# Tuning a helical minibinder against a TetR family regulator

The target is a bacterial transcriptional regulator of the TetR family. The site is a mostly helical surface, with an arginine-rich patch at one end and exposed alanine and isoleucine side chains at the other.

Target sequence: MPSGNRRTAPTGNQKNKGTGHTPQGSAAPTRVRPSDRPSADSSRSTDAVAPPDGRTRYANGERRRSEIVSAAMEVFAEQGFNNLSLRQIAEAVGVSHTLLRHHFGTKDALLQAVLTRREEAEAQRRAALVIEYGLLDALPRIMEHNAAAPGLIQLDALMRAEAVNPDHPAHEHVTNAARRFRMQLHSDLAAEQIAGRLRPGLDLDQTATQLASLIEGVQSEWLLNRSIDMATTIRSFTNDLRAD

Starting binder sequence: DDDDDDDVEEDIEWLEKQLEAQVKGFKKRAKKRDGDGDDDIDELVDRYLKEVKEYIKEYRDDEKDDDD

Computed backbone of the complex, before any changes:
Amino acid sequence: MPSGNRRTAPTGNQKNKGTGHTPQGSAAPTRVRPSDRPSADSSRSTDAVAPPDGRTRYANGERRRSEIVSAAMEVFAEQGFNNLSLRQIAEAVGVSHTLLRHHFGTKDALLQAVLTRREEAEAQRRAALVIEYGLLDALPRIMEHNAAAPGLIQLDALMRAEAVNPDHPAHEHVTNAARRFRMQLHSDLAAEQIAGRLRPGLDLDQTATQLASLIEGVQSEWLLNRSIDMATTIRSFTNDLRAD
Amino acid sequence: DDDDDDDVEEDIEWLEKQLEAQVKGFKKRAKKRDGDGDDDIDELVDRYLKEVKEYIKEYRDDEKDDDD
Repeated sequence: MPSGNRRTAPTGNQKNKGTGHTPQGSAAPTRVRPSDRPSADSSRSTDAVAPPDGRTRYANGERRRSEIVSAAMEVFAEQGFNNLSLRQIAEAVGVSHTLLRHHFGTKDALLQAVLTRREEAEAQRRAALVIEYGLLDALPRIMEHNAAAPGLIQLDALMRAEAVNPDHPAHEHVTNAARRFRMQLHSDLAAEQIAGRLRPGLDLDQTATQLASLIEGVQSEWLLNRSIDMATTIRSFTNDLRAD
Repeated sequence: DDDDDDDVEEDIEWLEKQLEAQVKGFKKRAKKRDGDGDDDIDELVDRYLKEVKEYIKEYRDDEKDDDD
């Protein structure tokens, strides 16, 4: 007789993160008056004076949705997307199927929210480094940052592998994100070229493809062997692009 | 077909969204390196902007030709 391990637990789940009490331990007591300045009409803003659990309903709903997206991102990073139903995702996230369906409707819509959030955060971080340092010096720094977030790199690798299938719900997003990344690399390389930092004769589209391919490949190797120095690997390539 | 046109414009919007901040960064880095060549820096910025705009135009034109 199997010990009835956690995956078949008769009580439905072991997480007890049901939303019965305070969601995620945001110490929910209303430390400010329950009416928390509703008279200020714009008290709907998330920075109203109310304590965290006393914020407006739509601010709480937005925070709750954002928490679900973050948890789903971790689930997809560990288990992939293909083999999970919406009910299984809800279980892994620690919310009811009804709540998950309320916020997103379908498994595919949840995946799109996760992928969109991931791409926007990544693009914002890359852009900040390129603005500060220029592309050639930013890329090794981006790799250093990525080495601190293996779960996110694993998510990217796993979703890319699953989305090769054109029928996969992530196929369009992953394809478009990869194309947008190469277009951004082209623009950033053009800035370096105009500044005189690239050796002459480089094809910027081909170079952008080479960089995107190298970044993907070095991250995949690093997931298998964390002793690989991603920043040094990328720096060696970007040094080969420099003008003398 | 209509979805392809939306994707093209989304890609362009993505690139243009970053472009102003990237130009500011480019100008700042160029000033830090050279110091005194303000007129030369403005010329470099104009060339960078022109290059990106031509790249966007070529991208848009290539997607149109594929529809034909």

The binder has two helices and 68 residues, so any higher number belongs to the target; low-numbered target residues are identified as such. All structures and effects on binding here are computed, not measured. Each round makes substitutions in the incumbent, the best design so far.

## Round 1

We begin in the first helix, with D to Y at position 11 and Q to L at position 22. D11 forms salt bridges with R179 and R180 and touches M183, while Q22 rests against I131.

The predicted advantage goes to the incumbent, by a wide margin. The variant cannot be placed reliably, so there are no new contacts to inspect. A bulky ring may fit poorly beside the arginines, but either substitution could be responsible.

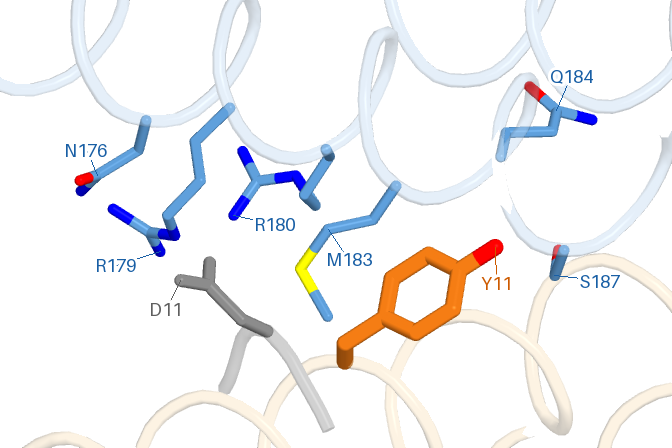
D to Y at position 11, with the old side chain gray, the new one orange and target residues, including R179, R180 and M183, blue. In every panel, a dashed line is a polar contact in that particular model; the discussion ignores those that don't recur across predictions.

## Round 2

Next come D to S at position 11 and D to K at position 34. D11 pairs with the arginines, whereas D34 has no persistent target contact.

Predicted affinity shows a gain, and this variant becomes the incumbent. S11 hydrogen-bonds to R179 and lies against R180; elsewhere, D7 now meets N176 and R33 meets R197. A small hydroxyl seems an adequate partner for arginine, and K34 might ease repulsion in an acidic stretch of the binder, but their contributions cannot be separated.

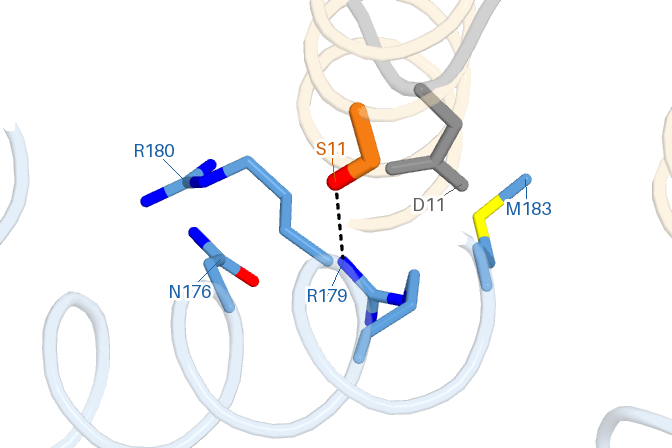
D to S at position 11, with target N176, R179, R180 and M183.

## Round 3

This round pairs D to G at position 7 with Y to Q at position 59. D7 hydrogen-bonds to N176 but sits near the like-charged E172, and Y59, in the second helix, leans on R179 and M183.

Computed binding stays about level, and the incumbent is kept. The binder shifts, with the G7 backbone bonding to R179 and Q59 retaining only M183. Q22 gains a hydrogen bond to Q184 while L15 leaves M183, so gains and losses may cancel.

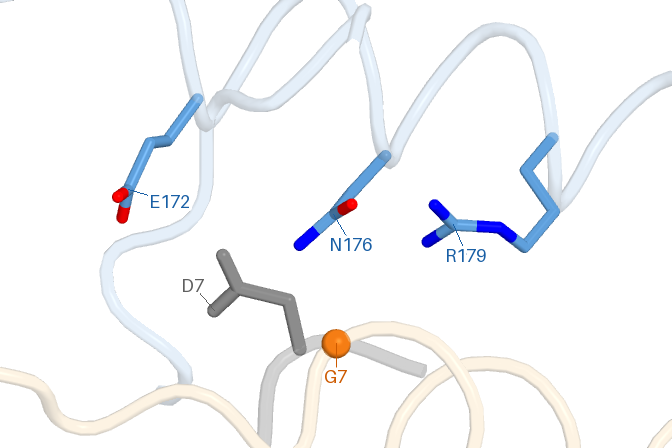
D to G at position 7, with target E172, N176 and R179.

## Round 4

Here we have V to L at position 8 and I to L at position 56. V8 touches R179, and I56 makes no lasting contact with the target.

The modelled effect on binding is severely detrimental. No dependable arrangement of the complex emerges, so contacts offer no explanation. Both substitutions preserve hydrophobicity, which suggests that side-chain shape matters, either at the interface or within the binder.

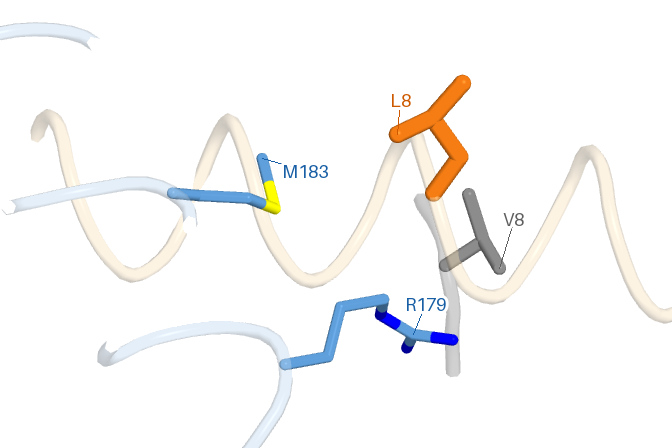
V to L at position 8, with target R179 and M183.

## Round 5

D to G at position 7 returns, now with L to I at position 15. D7 bonds to N176 near E172, and L15 sits against M183 and Q184.

The variant is predicted to bind about as well as the incumbent, which stays. I15 keeps the leucine's partners, and the G7 backbone again bonds to R179. The surface under position 15 apparently accepts either branching pattern.

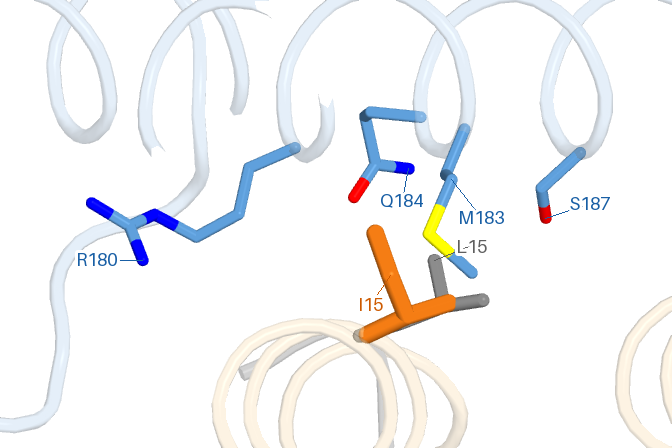
L to I at position 15, with target R180, M183, Q184 and S187.

## Round 6

The substitutions are R to Q at position 29 and E to I at position 51. R29 hydrogen-bonds to the backbone of V130 and I131 and lies across Y133 and G134; E51 touches A190.

The predicted outcome is a large loss of binding, with no trustworthy placement of the variant. Arginine is well suited to the backbone carbonyls at the end of a helix, and a shorter, neutral glutamine may not replace it. The change at position 51 could also contribute.

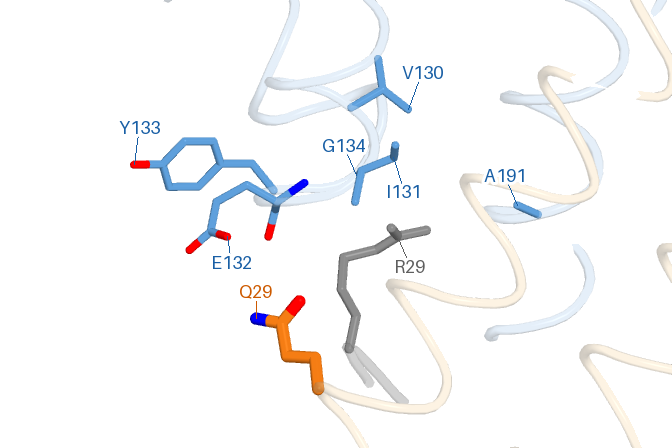
R to Q at position 29, with the variant overlaid on the earlier pose beside target V130, I131, Y133 and G134.

## Round 7

Now V to H at position 8 accompanies Y to R at position 59. Both original residues touch R179, and Y59 also covers M183.

In computed binding, the incumbent has the advantage. H8 only grazes R179, and R59 keeps M183 alone. Poorer packing around R179 is a plausible cause, perhaps compounded by bringing another positive charge toward it.

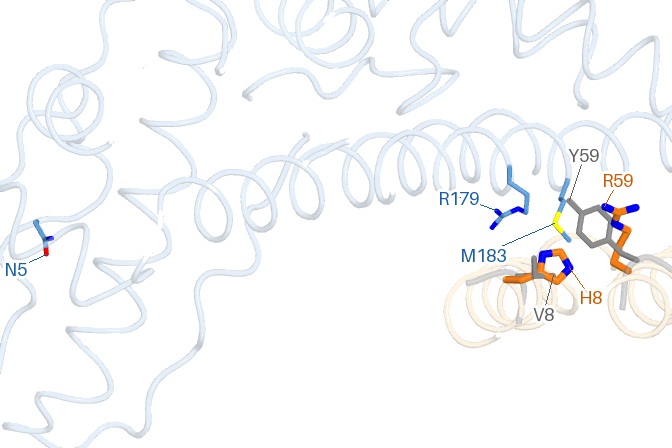
Y to R at position 59 and V to H at position 8, with target N5, R179 and M183.

## Round 8

In the second helix, E to D at position 51 comes with E to Q at position 63. E51 rests on A190, while E63 has no regular partner on the target.

Predicted affinity suffers a large loss. D51 merely brushes H186, A190 and I194, and Q63 stays unengaged. The binder moves, separating F26 from I194 and R33 from R197. Aspartate is shorter than glutamate and less comfortable in a helix, which might explain this, although its effect is not isolated.

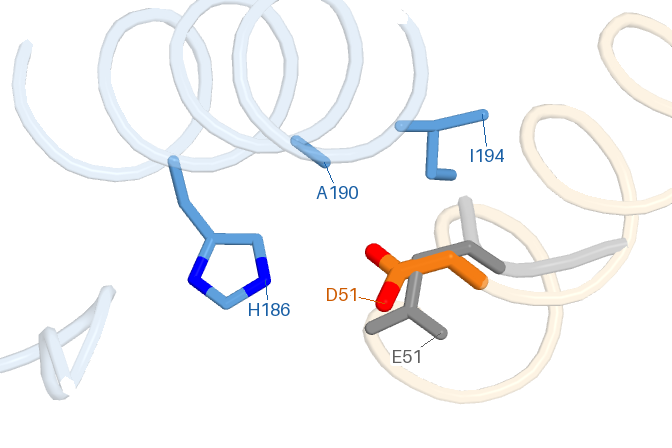
E to D at position 51, with target H186, A190 and I194.

## Round 9

This variant carries Y to V at position 55 and E to H at position 58. Y55 spans M183 and H186, and E58 makes no sustained target contact.

Modelled binding drops. V55 reaches only H186, while H58 hydrogen-bonds to D205. As the binder repositions, I12 takes over from L15 at M183, R33 leaves R197, and Y48 loses its bond to the S187 backbone. The new polar contact probably does not make up for the missing ring and the rearrangement.

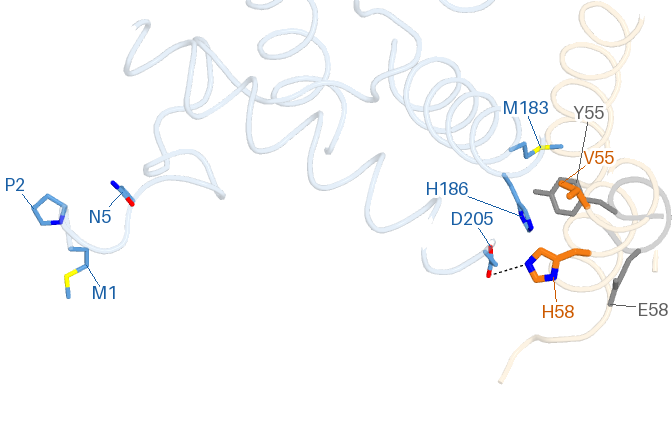
Y to V at position 55 and E to H at position 58, with target M183, H186 and D205.

## Round 10

S to D at position 11 restores the starting residue, alongside E to Q at position 58. S11 bonds to R179 and touches R180; E58 has no settled partner.

The computed effect on binding is essentially neutral, so the incumbent stands. D11 recovers its salt bridges and Q58 remains free. A21 meets I131, Q22 meets V130 and Y59 bonds to R179, but packing of D7 on N176 and L15 on M183 disappears. The tie cautions against crediting serine alone for round 2.

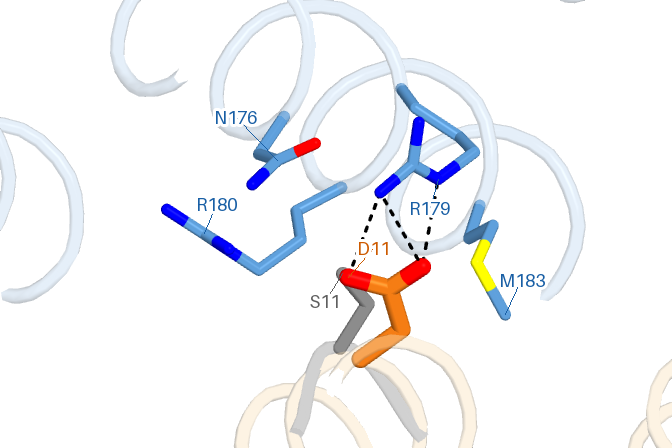
S to D at position 11, with target N176, R179, R180 and M183.

## Round 11

The pair here is S to N at position 11 and A to L at position 30. S11 engages R179 and R180, while A30 has no consistent contact with the target.

The variant is predicted to be the stronger binder and becomes the incumbent. N11 hydrogen-bonds to N176 and R180, and L30 reaches A195. An amide can both donate and accept hydrogen bonds, which suits this polar patch, while leucine extends the nonpolar contact at the far end. Either or both may supply the gain.

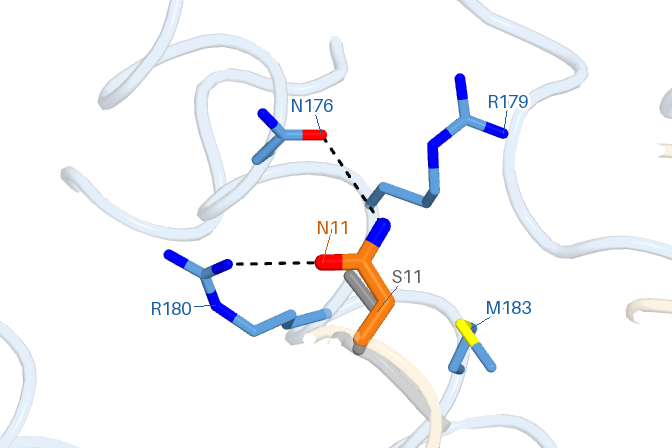
S to N at position 11, with target N176, R179, R180 and M183.

## Round 12

Next are D to K at position 3 and Q to M at position 22. D3 has no stable target contact, and Q22 lies against I131.

The computed outcome is a large loss of binding. K3 finds no partner, and M22 settles against Q124 and A127 in an altered pose. Y48 loses a hydrogen bond to S187, and Y59 comes off R179. Methionine may favor a different patch at the expense of the second helix, though a contribution from K3 cannot be excluded.

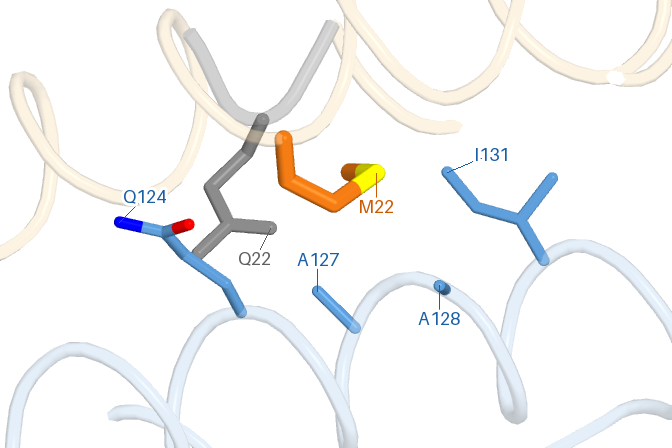
Q to M at position 22, with the old binder overlaid on the new pose beside target Q124, A127 and I131.

## Round 13

This round combines W to Y at position 14 with K to R at position 32. W14 spreads over E119, E120, A123 and R180; K32 has no lasting target contact.

Predicted binding is a tie, and the incumbent remains. Y14 keeps A123 and R180 and hydrogen-bonds to R126. R32 bonds to the backbone of E132, which R29 now touches too. These additions may offset the smaller aromatic surface.

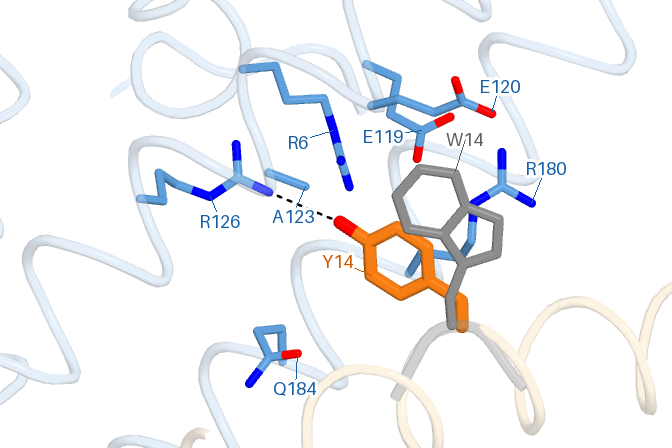
W to Y at position 14, with target E119, E120, A123, R126 and R180.

## Round 14

Here L to K at position 30 joins Y to W at position 59. L30 touches A195, and Y59 fits against the target's A9, R179 and M183.

The loss in predicted affinity is large, and the variant has no convincing docked position. Lysine puts a charge at a nonpolar contact, and tryptophan may be too bulky for the tyrosine's space, but both explanations are conjecture.

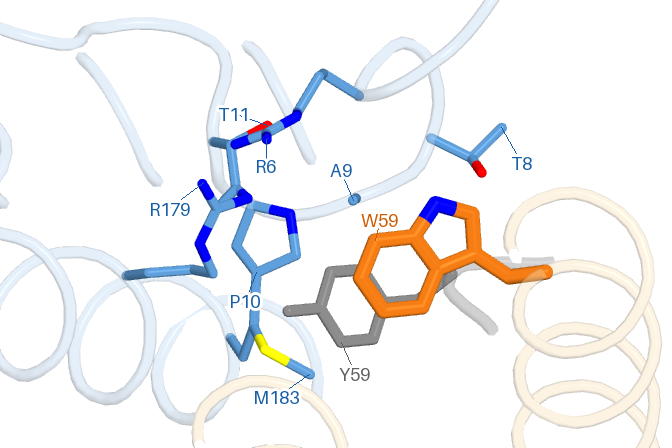
Y to W at position 59, with the variant overlaid on the earlier pose beside target A9, R179 and M183.

## Round 15

D to G at position 7 is now combined with K to R at position 32. D7 still bonds to N176 near E172, and K32 remains unengaged.

Expected binding holds roughly level, leaving the incumbent in place. The pose changes, G7 has no persistent contact, and R32 again bonds to the E132 backbone. With rounds 3 and 5, this suggests that the D7 side chain is dispensable, perhaps because repulsion from E172 offsets its hydrogen bond.

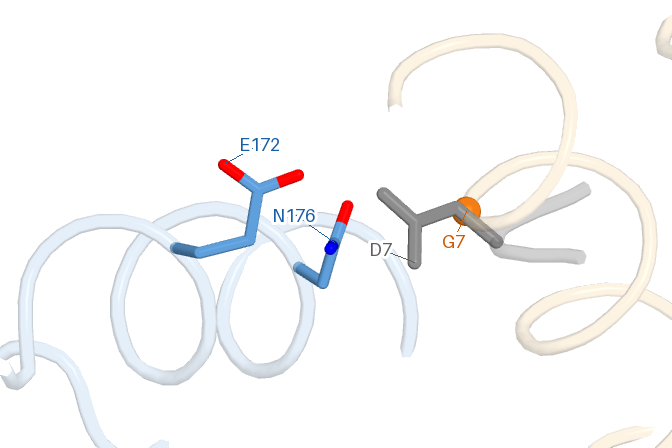
D to G at position 7, with target E172 and N176.

## Round 16

The substitutions are N to Q at position 11 and Y to F at position 55. N11 bonds to N176 and R180, while Y55 lies over M183 and H186.

The predicted effect on binding is strongly detrimental, and no reliable complex is available to explain it. Glutamine's extra methylene could misplace the amide, or the tyrosine hydroxyl could matter more than its contacts suggest.

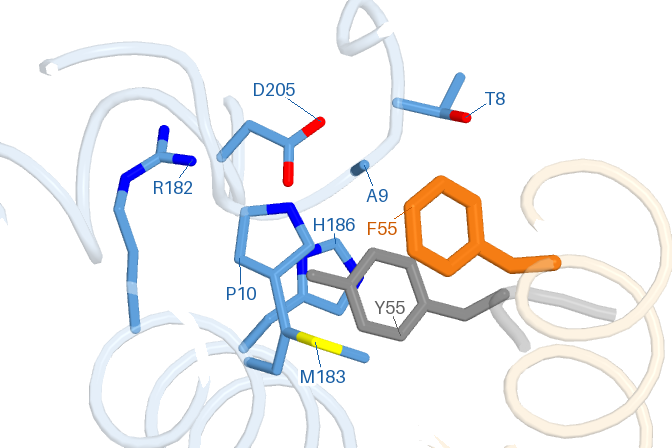
Y to F at position 55, with the variant overlaid on the earlier pose beside target R182, M183, H186 and D205.

## Round 17

This variant has G to I at position 25 and E to Y at position 63. G25 just skims I131, and in this incumbent E63 forms a salt bridge with the target's R6.

The variant is predicted to be a much weaker binder. I25 contacts I131, but Y63 has no steady partner. The binder shifts: W14 trades E119, E120 and A123 for Q184, and Q22 bonds to Q184 and S187. Added bulk at position 25 may lever the helix aside, and losing the salt bridge may add to the cost.

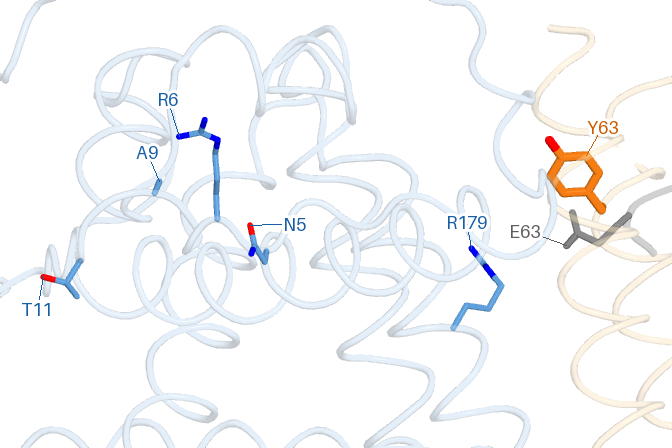
E to Y at position 63, with target N5, R6, A9 and R179.

## The final design and what the target favors

The best design is the round 11 variant: DDDDDDDVEENIEWLEKQLEAQVKGFKKRLKKRKGDGDDDIDELVDRYLKEVKEYIKEYRDDEKDDDD

It carries D to N at position 11, A to L at position 30 and D to K at position 34. It is predicted to bind better than the start, with a confidently modelled interface.

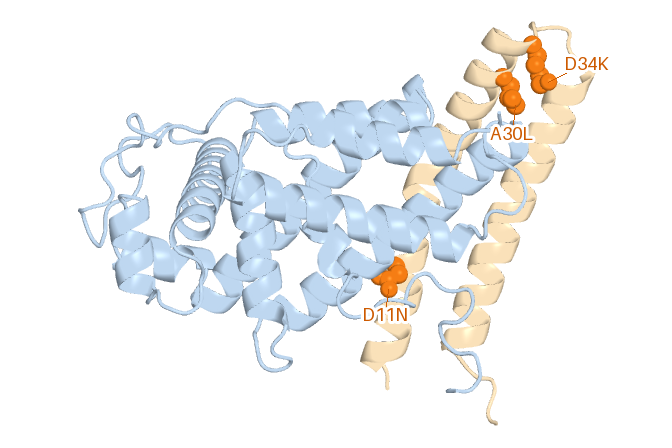
The final complex, with the target pale blue, the binder pale orange and side chains that differ from the start as orange spheres.

Along the binder's first helix, the predictions favor a compact polar residue at position 11, facing N176 and R180; asparagine features in the best design, with serine and aspartate also accommodated. They favor an aromatic at 14, a branched aliphatic at 15, glutamine at 22 and arginine at 29 against the backbone of V130 and I131. F26 and L30 provide nonpolar cover for the patch formed by A191, I194 and A195.

On the second helix, the models favor keeping tyrosines at 55 and 59 around M183, and glutamates at 51 and 63, the latter paired with the target's R6. Y48 bonds to S187, and L44 and R47 lie against I194, although these residues, like F26, are never varied.

Because substitutions come in pairs, the warnings are tentative. The predictions argue against larger side chains at positions 8, 11 and 25, hydrophobic replacements at 22 and a positive charge at 30. They also disfavor gaining a local contact at the cost of pulling the binder's aromatic residues off their partners.